# Engineering an antibody Fv against a DUF771 protein

The target is a DUF771 domain-containing protein from Lactobacillaceae.

Target sequence: MQELKIPNSNITVHFEKQVQLISTETIQQLENQSLLGRTWKVHDVAQRLNKGDNWVRKYILNNPRYLADFNQMEAEGTVWKPHGTSPWLFKATAFAQWLEDHMSEFQLNGNQK

Starting heavy (H:) and light (L:) chains, each numbered sequentially: VH: QVQLVQSGAEVKKPGASVKVSCKASGYTFYSSFMHWVRQAPGQGLEWIGYININDGAAYYNQKFKNRVTMTRDTSTSTAYMELSRLRSEDTAVYYCARDDYSGEDDYIIMDIWGQGTTLTVSS VL: DIQMTQSPSSLSASVGDRVTITCKASQSLDDDGESYLNWYQQKPGKAPKLLIYAASNLQSGVPSRFSGSGSGTDFTLTISPVQAEDFATYYCQQDLSLPYTFGAGTKLELK

Co-folded model of the target and the binder:
């Protein structure tokens, strides 16, 4: 349990769980650091999108709509296509940003027409 | 029961175009790819490309670049392949084959095929 | 492009025989512990029929006398025992890398 005192008052706020007041900027920095230096596999992408691995492999990775983007990202060293025994790999920071930029296109709730 | 029914045989002259249809039934057409494969007389199978039915995006084997167009109509559950600037070498049977991604298994492709459409290109 | 080499181009067998058909890819077809290699059967005048996916998984409705094996670049389709309805042409096909490619086929004929 944590307590925070409101300045210039006799009011104290009690929390049932441990909490910390942090700025929005600090939250964004912590979120970015959670991806820094991390590689993702297909399953990590699927979990980020709340989708199955099959959906991600077919709808996103094998979707002709995105092939040029992935070719570009491979040339930049931020996506690694399957080769030999190596699976799909993604630089988490770069690929997370790509997902955010394209999320409106994914039709996450419209696949059941 | 899953079924793909293709349009009938075509006879064309060199330089013409052909549009083959493939009508799907018995599965979730919207959440699938449709592949197109051809087979020249006495020859093996040749993959032409595929289209994602969901968004209409297509990939074409480079051998057919600028001559093939794949489209679909989700209201009629029908996929189309158009081949332009026909040559005698395009004489073949053309197949559609589905690739369903609405389920959980991502390893299966081209599990159900249409009956084939015979194209003859001759002067 | 990944080139697929089948051997033999044709073979003769009798009902009851054990037959092995091989397929070699110009590069590995493996990704994350799975091999992206499929086998199809085609009878004259008919569309191809999927037999085996991911190198060794039997497609629904396919008799257990068909089996697939291999990994990396080397794959085999085995038919044991051969039945009268198995005389057909067999194709391997990779779906690891675009464009997808087929082997040239192996014709199984009645001896």
């Amino acid at each position: 349990m944590q307590e925070l005192k409101i300045p210039n008052s006799n009011i104290t706020v009690h929390f049932e769980k441990q909490v910390q007041l942090i700025s929005t900027e600090t939250i964004q920095q912590l979120e970015n650091q959670s991806l820094l230096g991390r590689t993702w596999k297909v399953h990590d992408v699927a979990q980020r999108l709340n989708k199955g691995d099959n959906w991600v492999r077919k709808y996103i990775l094998n979707n002709p709509r995105y092939l040029a983007d992935f070719n570009q990202m491979e040339a930049e060293g931020t996506v690694w296509k399957p080769h030999g025994t190596s699976p799909w790999l993604f630089k988490a920071t770069a690929f997370a940003q790509w997902l955010e930029d394209h999320m409106s296109e994914f039709q996450l709730n419209g696949n059941q027409k | 029961q899953v079924q793909l029914v293709q349009s009938g045989a075509e006879v064309k002259k060199p330089g013409a175009s052909v549009k083959v249809s493939c009508k799907a039934s018995g599965y979730t057409f919207y959440s699938s790819f449709m592949h197109w494969v051809r087979q020249a007389p006495g020859q093996g199978l040749e993959w032409i490309g595929y289209i994602n039915i969901n968004d209409g995006a297509a990939y074409y084997n480079q051998k057919f670049k600028n001559r093939v167009t794949m489209t679909r109509d989700t209201s009629t559950s029908t996929a189309y392949m158009e081949l332009s600037r026909l040559r005698s070498e395009d004489t073949a049977v053309y197949y559609c084959a589905r690739d369903d991604y609405s389920g959980e298994d991502d390893y299966i492709i081209m599990d159900i095929w249409g009956q084939g459409t015979t194209l003859t290109v001759s002067s | 492009d990944i080139q697929m080499t089948q051997s033999p181009s044709s073979l003769s067998a009798s009902v009851g025989d054990r037959v092995t058909i091989t397929c070699k890819a110009s590069q590995s077809l493996d990704d994350d512990g799975e091999s992206y290699l499929n086998w199809y059967q085609q009878k004259p005048g008919k569309a191809p029929k999927l037999l085996i996916y991911a190198a060794s998984n039997l497609q629904s409705g396919v008799p257990s006398r068909f089996s697939g094996s291999g990994s990396g670049t080397d794959f085999t389709l085995t038919i044991s025992p051969v039945q009268a309805e198995d005389f057909a042409t067999y194709y391997c096909q990779q779906d690891l890398s675009l464009p997808y490619t087929f082997g040239a086929g192996t014709k199984l004929e009645l001896k």

All structures and outcomes here are computed predictions, not measurements, and real binding may differ.

## Variant 1: H:Y30T, H:D99L

One would expect this variant to bind more weakly than the starting design. H:Tyr30 hydrogen-bonds to target Gln107, whereas threonine makes no steady contact. Leucine still touches target Lys58 but cannot form the salt bridge of H:Asp99. That loss may matter even though L:Asp95 now pairs with the lysine. The starting design remains the running best.

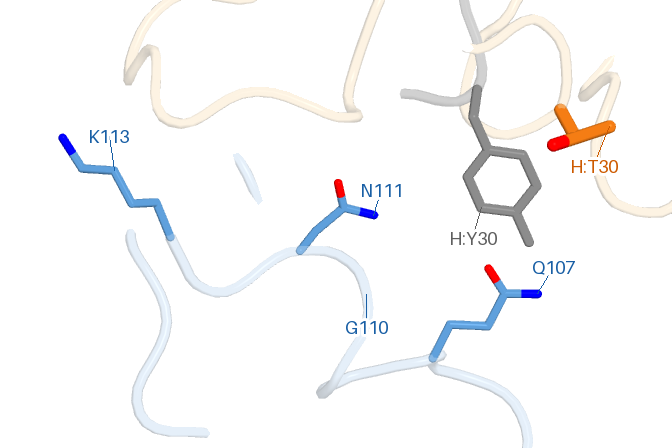
H:Y30T near target Gln107 and Asn111, with the old side chain gray, the new one orange and target residues blue. These views use one predicted model apiece and draw its polar contacts as dashes; the description keeps to bonds found in a majority of the models.

## Variant 2: H:Y30F, L:L96I

These substitutions produce equivalent predicted binding and are not kept. Lacking the hydroxyl, H:Phe30 gives up the bond to target Gln107 and rests against target Lys113, suggesting that the bond is dispensable. L:Ile96 preserves leucine's nonpolar contact with target Pro82.

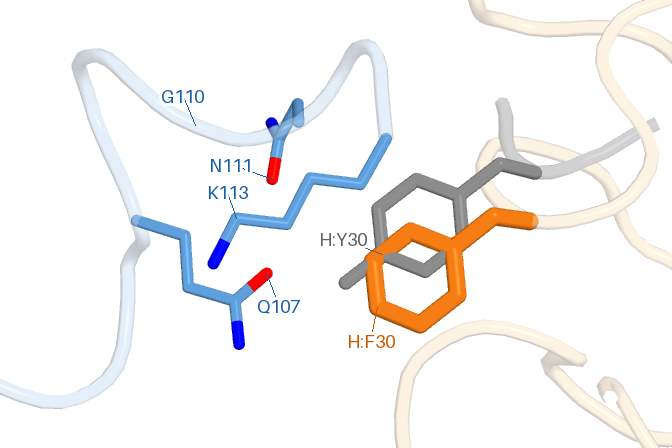
H:Y30F near target Gln107 and Lys113.

## Variant 3: H:F33Y, H:N54Q, L:D32N

In brief, the prediction is far worse. H:Tyr33 trades packing against target Lys58 and Asn62 for a bond to the lysine's backbone and contact with target Pro64. H:Gln54 bonds to target Gln107 instead of Tyr59, and L:Asn32 leaves target Pro87 to bond with His43 and Asp53. The new hydrogen bonds may not repay the lost packing. The running best stands.

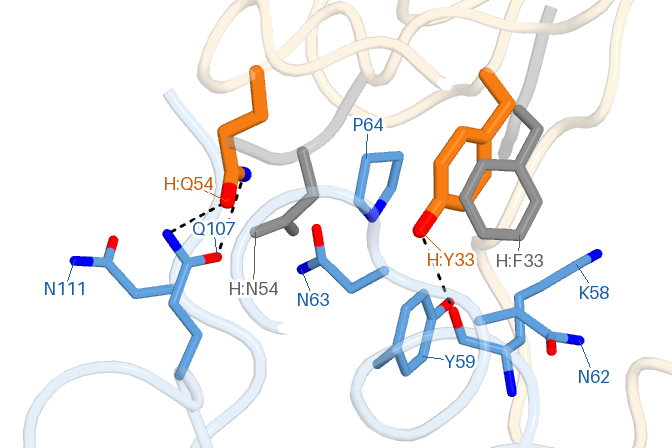
H:F33Y and H:N54Q near target Lys58, Tyr59, Asn62 and Gln107.

## Variant 4: H:Y101D, H:D106S, L:D31M

This variant is expected to bind more tightly than the running best. H:Asp101 loses the ring's contact with target Lys58 but stays against target Tyr59, adding a hydrogen bond from its own backbone. H:Ser106 bonds to target Lys58, where the aspartate's backbone engaged target Asn54. L:Met31 gives up a salt bridge with target Arg57 but extends its packing from target Pro82 and Pro87 to Trp88. No single substitution can be credited, and all three are carried forward.

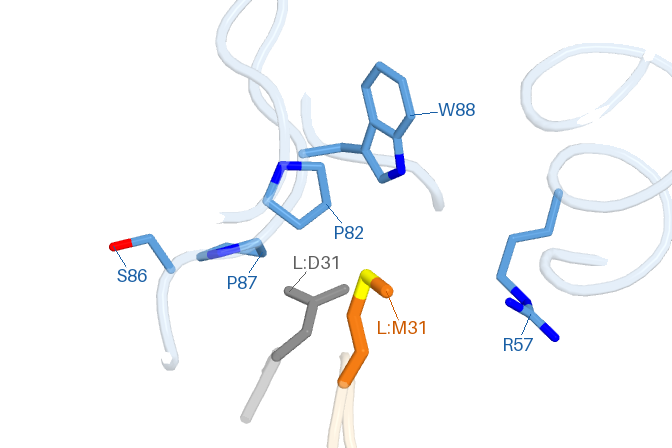
L:D31M near target Arg57, Pro82, Pro87 and Trp88.

## Variant 5: H:S31V, H:N54V

Compared with the new running best, this pair produces looser predicted binding and is dropped. The valines retain contact with target Gly110 and Gln107, respectively, but the bond from the H:Ser31 backbone to target Tyr59 disappears. H:Asp101 also stops packing against that tyrosine, so a poorer fit around it is a plausible cause.

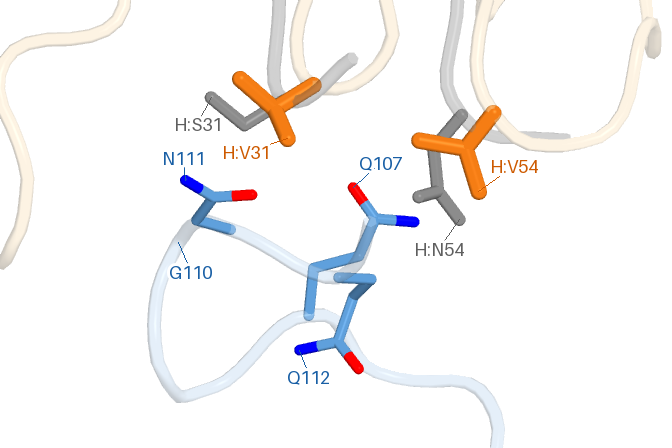
H:S31V and H:N54V near target Gln107 and Gly110.

## Variant 6: H:D105E, H:S106I, H:Y107W

In a word, the predicted effect is neutral. H:Asp105 bonds to target Asn54 and the adjoining backbone, whereas glutamate holds Asn54 only through its own backbone. H:Ile106 loses serine's bond to target Lys58. The larger H:Trp107 spreads across target Arg57, Lys58 and Asn62, perhaps offsetting those polar losses. Variant 4 remains the running best.

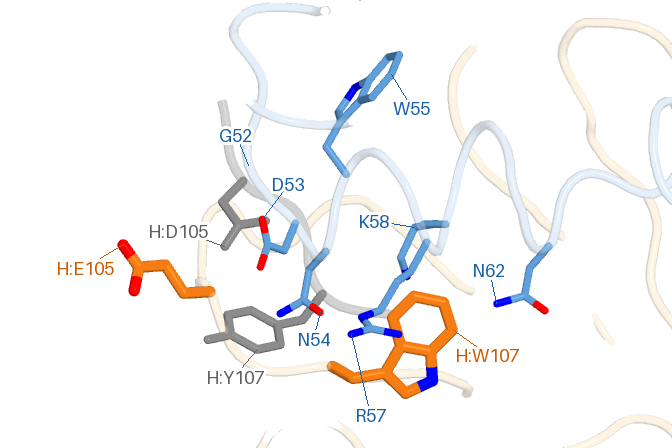
H:Y107W and H:D105E near target Asn54, Arg57, Lys58 and Asn62.

## Variant 7: H:F33Y, H:S106L

One would expect far weaker binding from this variant, which is discarded. In the running best, H:Phe33 lies against target Lys58 and Tyr59, and H:Ser106 bonds to that lysine. The variant cannot be placed reliably, so its contacts offer no explanation. H:F33Y has now appeared in two large setbacks, though never alone.

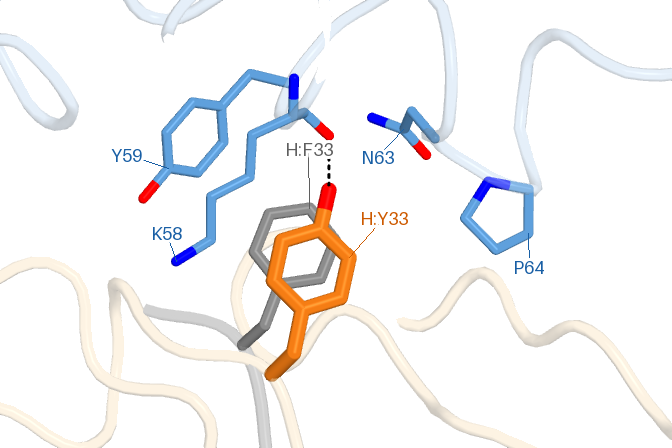
H:F33Y near target Lys58, Tyr59 and Pro64.

## Variant 8: H:D99E, H:D101F, H:G103S

These substitutions loosen predicted binding and are not kept. H:Glu99 preserves the salt bridge with target Lys58, and H:Ser103 loses only glycine's marginal contacts. H:Phe101 touches target Tyr59 and Asn111, but neither its backbone nor that of H:Ser31 now bonds to the tyrosine. This patch may need polar partners as well as packing.

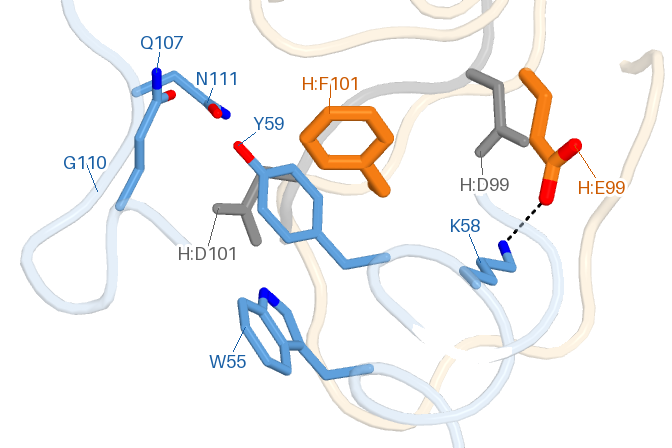
H:D101F and H:D99E near target Lys58, Tyr59 and Asn111.

## Variant 9: H:S31F, H:D55T, H:D99Q

Put briefly, the computed outcome is far worse. The substitutions remove the charge pairing H:Asp99 with target Lys58, remove another beside target Arg65, and put a bulky ring where H:Ser31 meets target Gly110. Any of these could contribute, but no reliable complex emerges to distinguish them. The running best is unchanged.

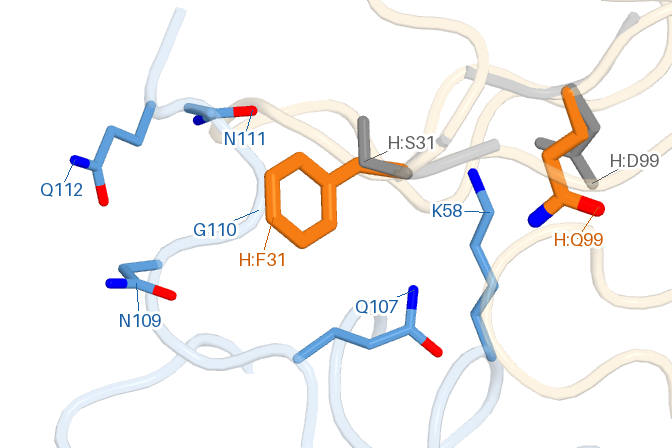
H:S31F and H:D99Q, laid onto the earlier design's pose, near target Lys58 and Gly110.

## Variant 10: H:Y107L, H:I108Q

This variant is expected to bind far more weakly and is set aside. H:Leu107 still touches target Asn54 but lacks the bond that the H:Tyr107 backbone makes to target Lys58. Polar H:Gln108 only grazes that lysine, against which isoleucine packs. A lysine has a hydrocarbon stem as well as a charged tip, and both probably benefit from suitable neighbors.

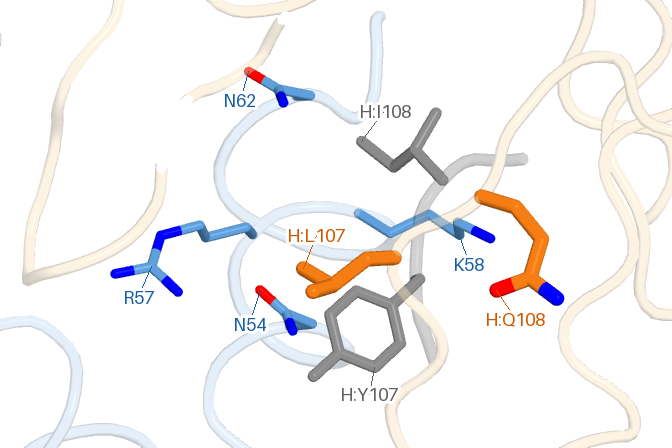
H:Y107L and H:I108Q near target Asn54 and Lys58.

## Variant 11: H:Y107H, H:I108Y, L:L98Q

Together these produce much looser predicted binding, and none is kept. The running best uses H:Tyr107, H:Ile108 and L:Leu98 to pack against target Asn54, Lys58 and Asn62, respectively. More polar, differently shaped side chains may fit this surface poorly, although the variant's placement is too uncertain to tell.

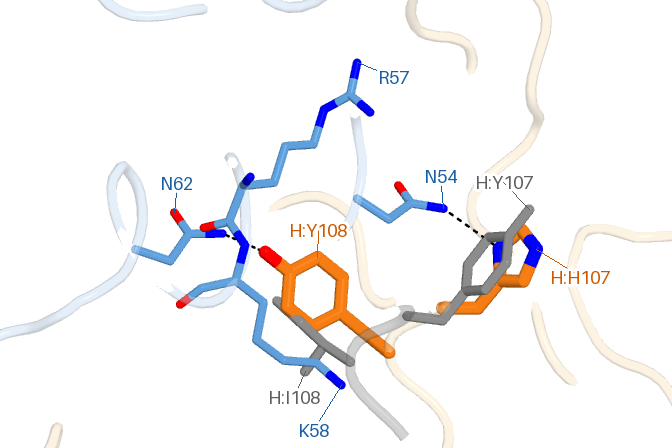
H:I108Y and H:Y107H near target Asn54, Lys58 and Asn62.

## Variant 12: H:T28L, L:L98H

The prediction, in a word, is worse. Heavy position 28 only skims the target's tail with either side chain. L:Leu98 sits against target Asn62, whereas histidine merely brushes it and target Leu67. L:Met31 also loses contact with target Trp88. Reduced light-chain packing may be responsible, and variant 4 stays the running best.

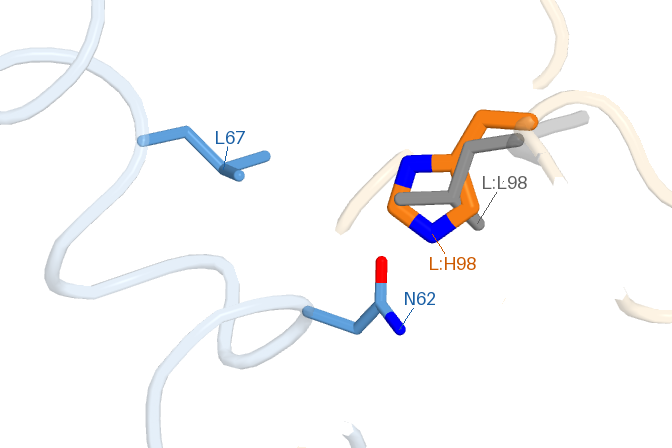
L:L98H near target Asn62 and Leu67.

## Variant 13: H:Y30T, L:M31D

One would expect this variant to bind more tightly than the running best. Neither tyrosine nor threonine at heavy position 30 makes steady contact here. The restored L:Asp31 keeps target Pro87 and exchanges methionine's other packing for a bond to the target Trp88 backbone. Elsewhere, H:Asp101 gains a salt bridge with target Lys58 and a side-chain bond to target Tyr59.

Both substitutions are carried forward. The result suggests that methionine is not needed for the gain in variant 4, and that H:D99L is the likelier liability in variant 1.

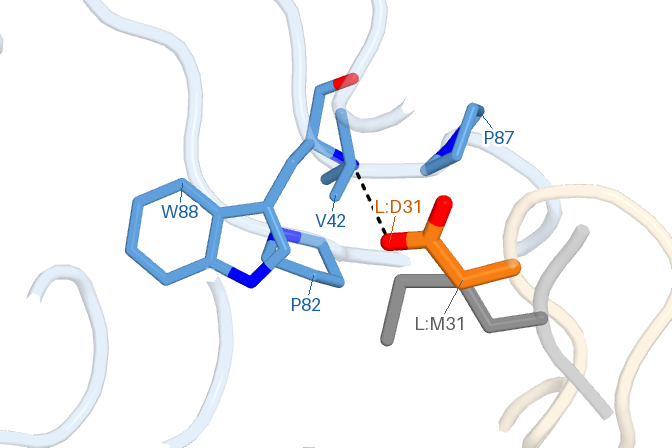
L:M31D near target Pro82, Pro87 and Trp88.

## Variant 14: H:D101T, L:S97T

Relative to variant 13, this pair produces far looser predicted binding and is dropped. H:Thr101 still rests against target Tyr59 but loses aspartate's hydrogen bond to it and the salt bridge with target Lys58. Light position 97 only grazes target Pro82 before and after, so the missing carboxylate is the more probable cause.

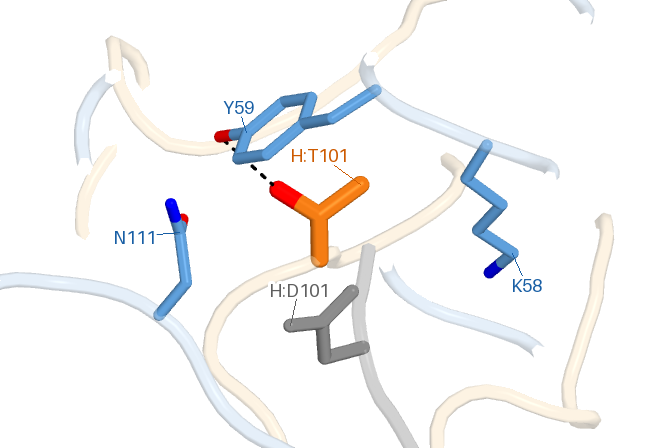
H:D101T near target Lys58 and Tyr59.

## Variant 15: H:F33I, L:D31N

In short, the prediction is far worse, and neither substitution is kept. H:Ile33 retains contact with target Lys58 and Tyr59, yet H:Asp101 loses its polar bonds to both. L:Asn31 leaves target Pro87 and Trp88 to bond with Arg57. The phenyl ring may help organize its surroundings, or the light-chain aspartate may be needed as an anchor.

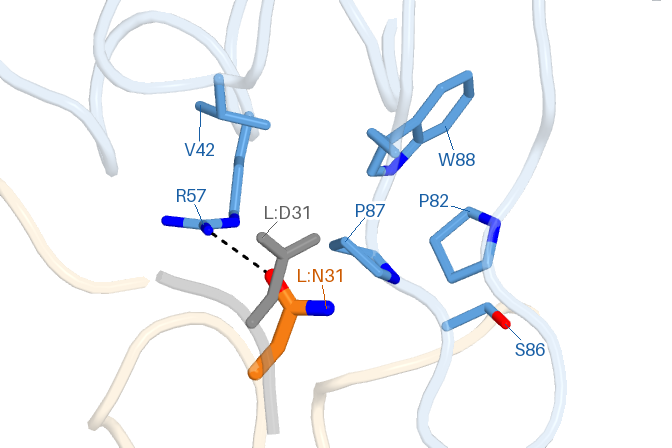
L:D31N near target Arg57, Pro87 and Trp88.

## The resulting design

Variant 13 is the best overall and is predicted to bind far better than the starting design. It carries H:Y30T, H:Y101D and H:D106S, with light position 31 back at its original aspartate.

Final sequence: VH: QVQLVQSGAEVKKPGASVKVSCKASGYTFTSSFMHWVRQAPGQGLEWIGYININDGAAYYNQKFKNRVTMTRDTSTSTAYMELSRLRSEDTAVYYCARDDDSGEDSYIIMDIWGQGTTLTVSS VL: DIQMTQSPSSLSASVGDRVTITCKASQSLDDDGESYLNWYQQKPGKAPKLLIYAASNLQSGVPSRFSGSGSGTDFTLTISPVQAEDFATYYCQQDLSLPYTFGAGTKLELK

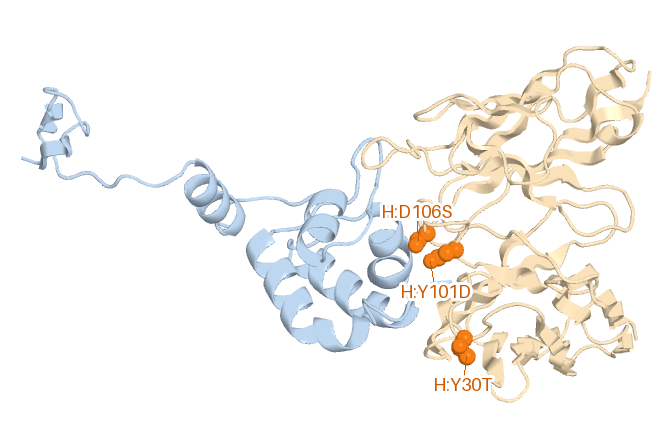
The final complex, with the target pale blue, the binder pale orange and side chains that differ from the start as orange spheres.

## What this target wants from a binder

The predictions favor surrounding target Lys58 and Tyr59 with both charge and nonpolar packing. H:Asp99 and H:Asp101 pair with the lysine, and H:Asp101 also bonds to the tyrosine. Aromatic H:Phe33 lies against both, while aliphatic H:Ile108 flanks the lysine. Nearby, H:Asp105, H:Ser106 and H:Tyr107 engage target Asn54, although glutamate, isoleucine and tryptophan are tolerated there as a set.

Around this center, H:Tyr50, H:Tyr59 and L:Leu98 supply aromatic and aliphatic cover for target Asn62, Pro64 and Leu67, though neither tyrosine is varied here. Aspartate is the favored side chain at light position 31, beside the target Trp88 backbone. Heavy position 30 needs no ring.

The predictions disfavor removing the acids at heavy positions 99 and 101, replacing H:Phe33 with tyrosine or isoleucine, and making H:Ile108 or L:Leu98 more polar. Each of these preferences is inferred from substitutions made in combination.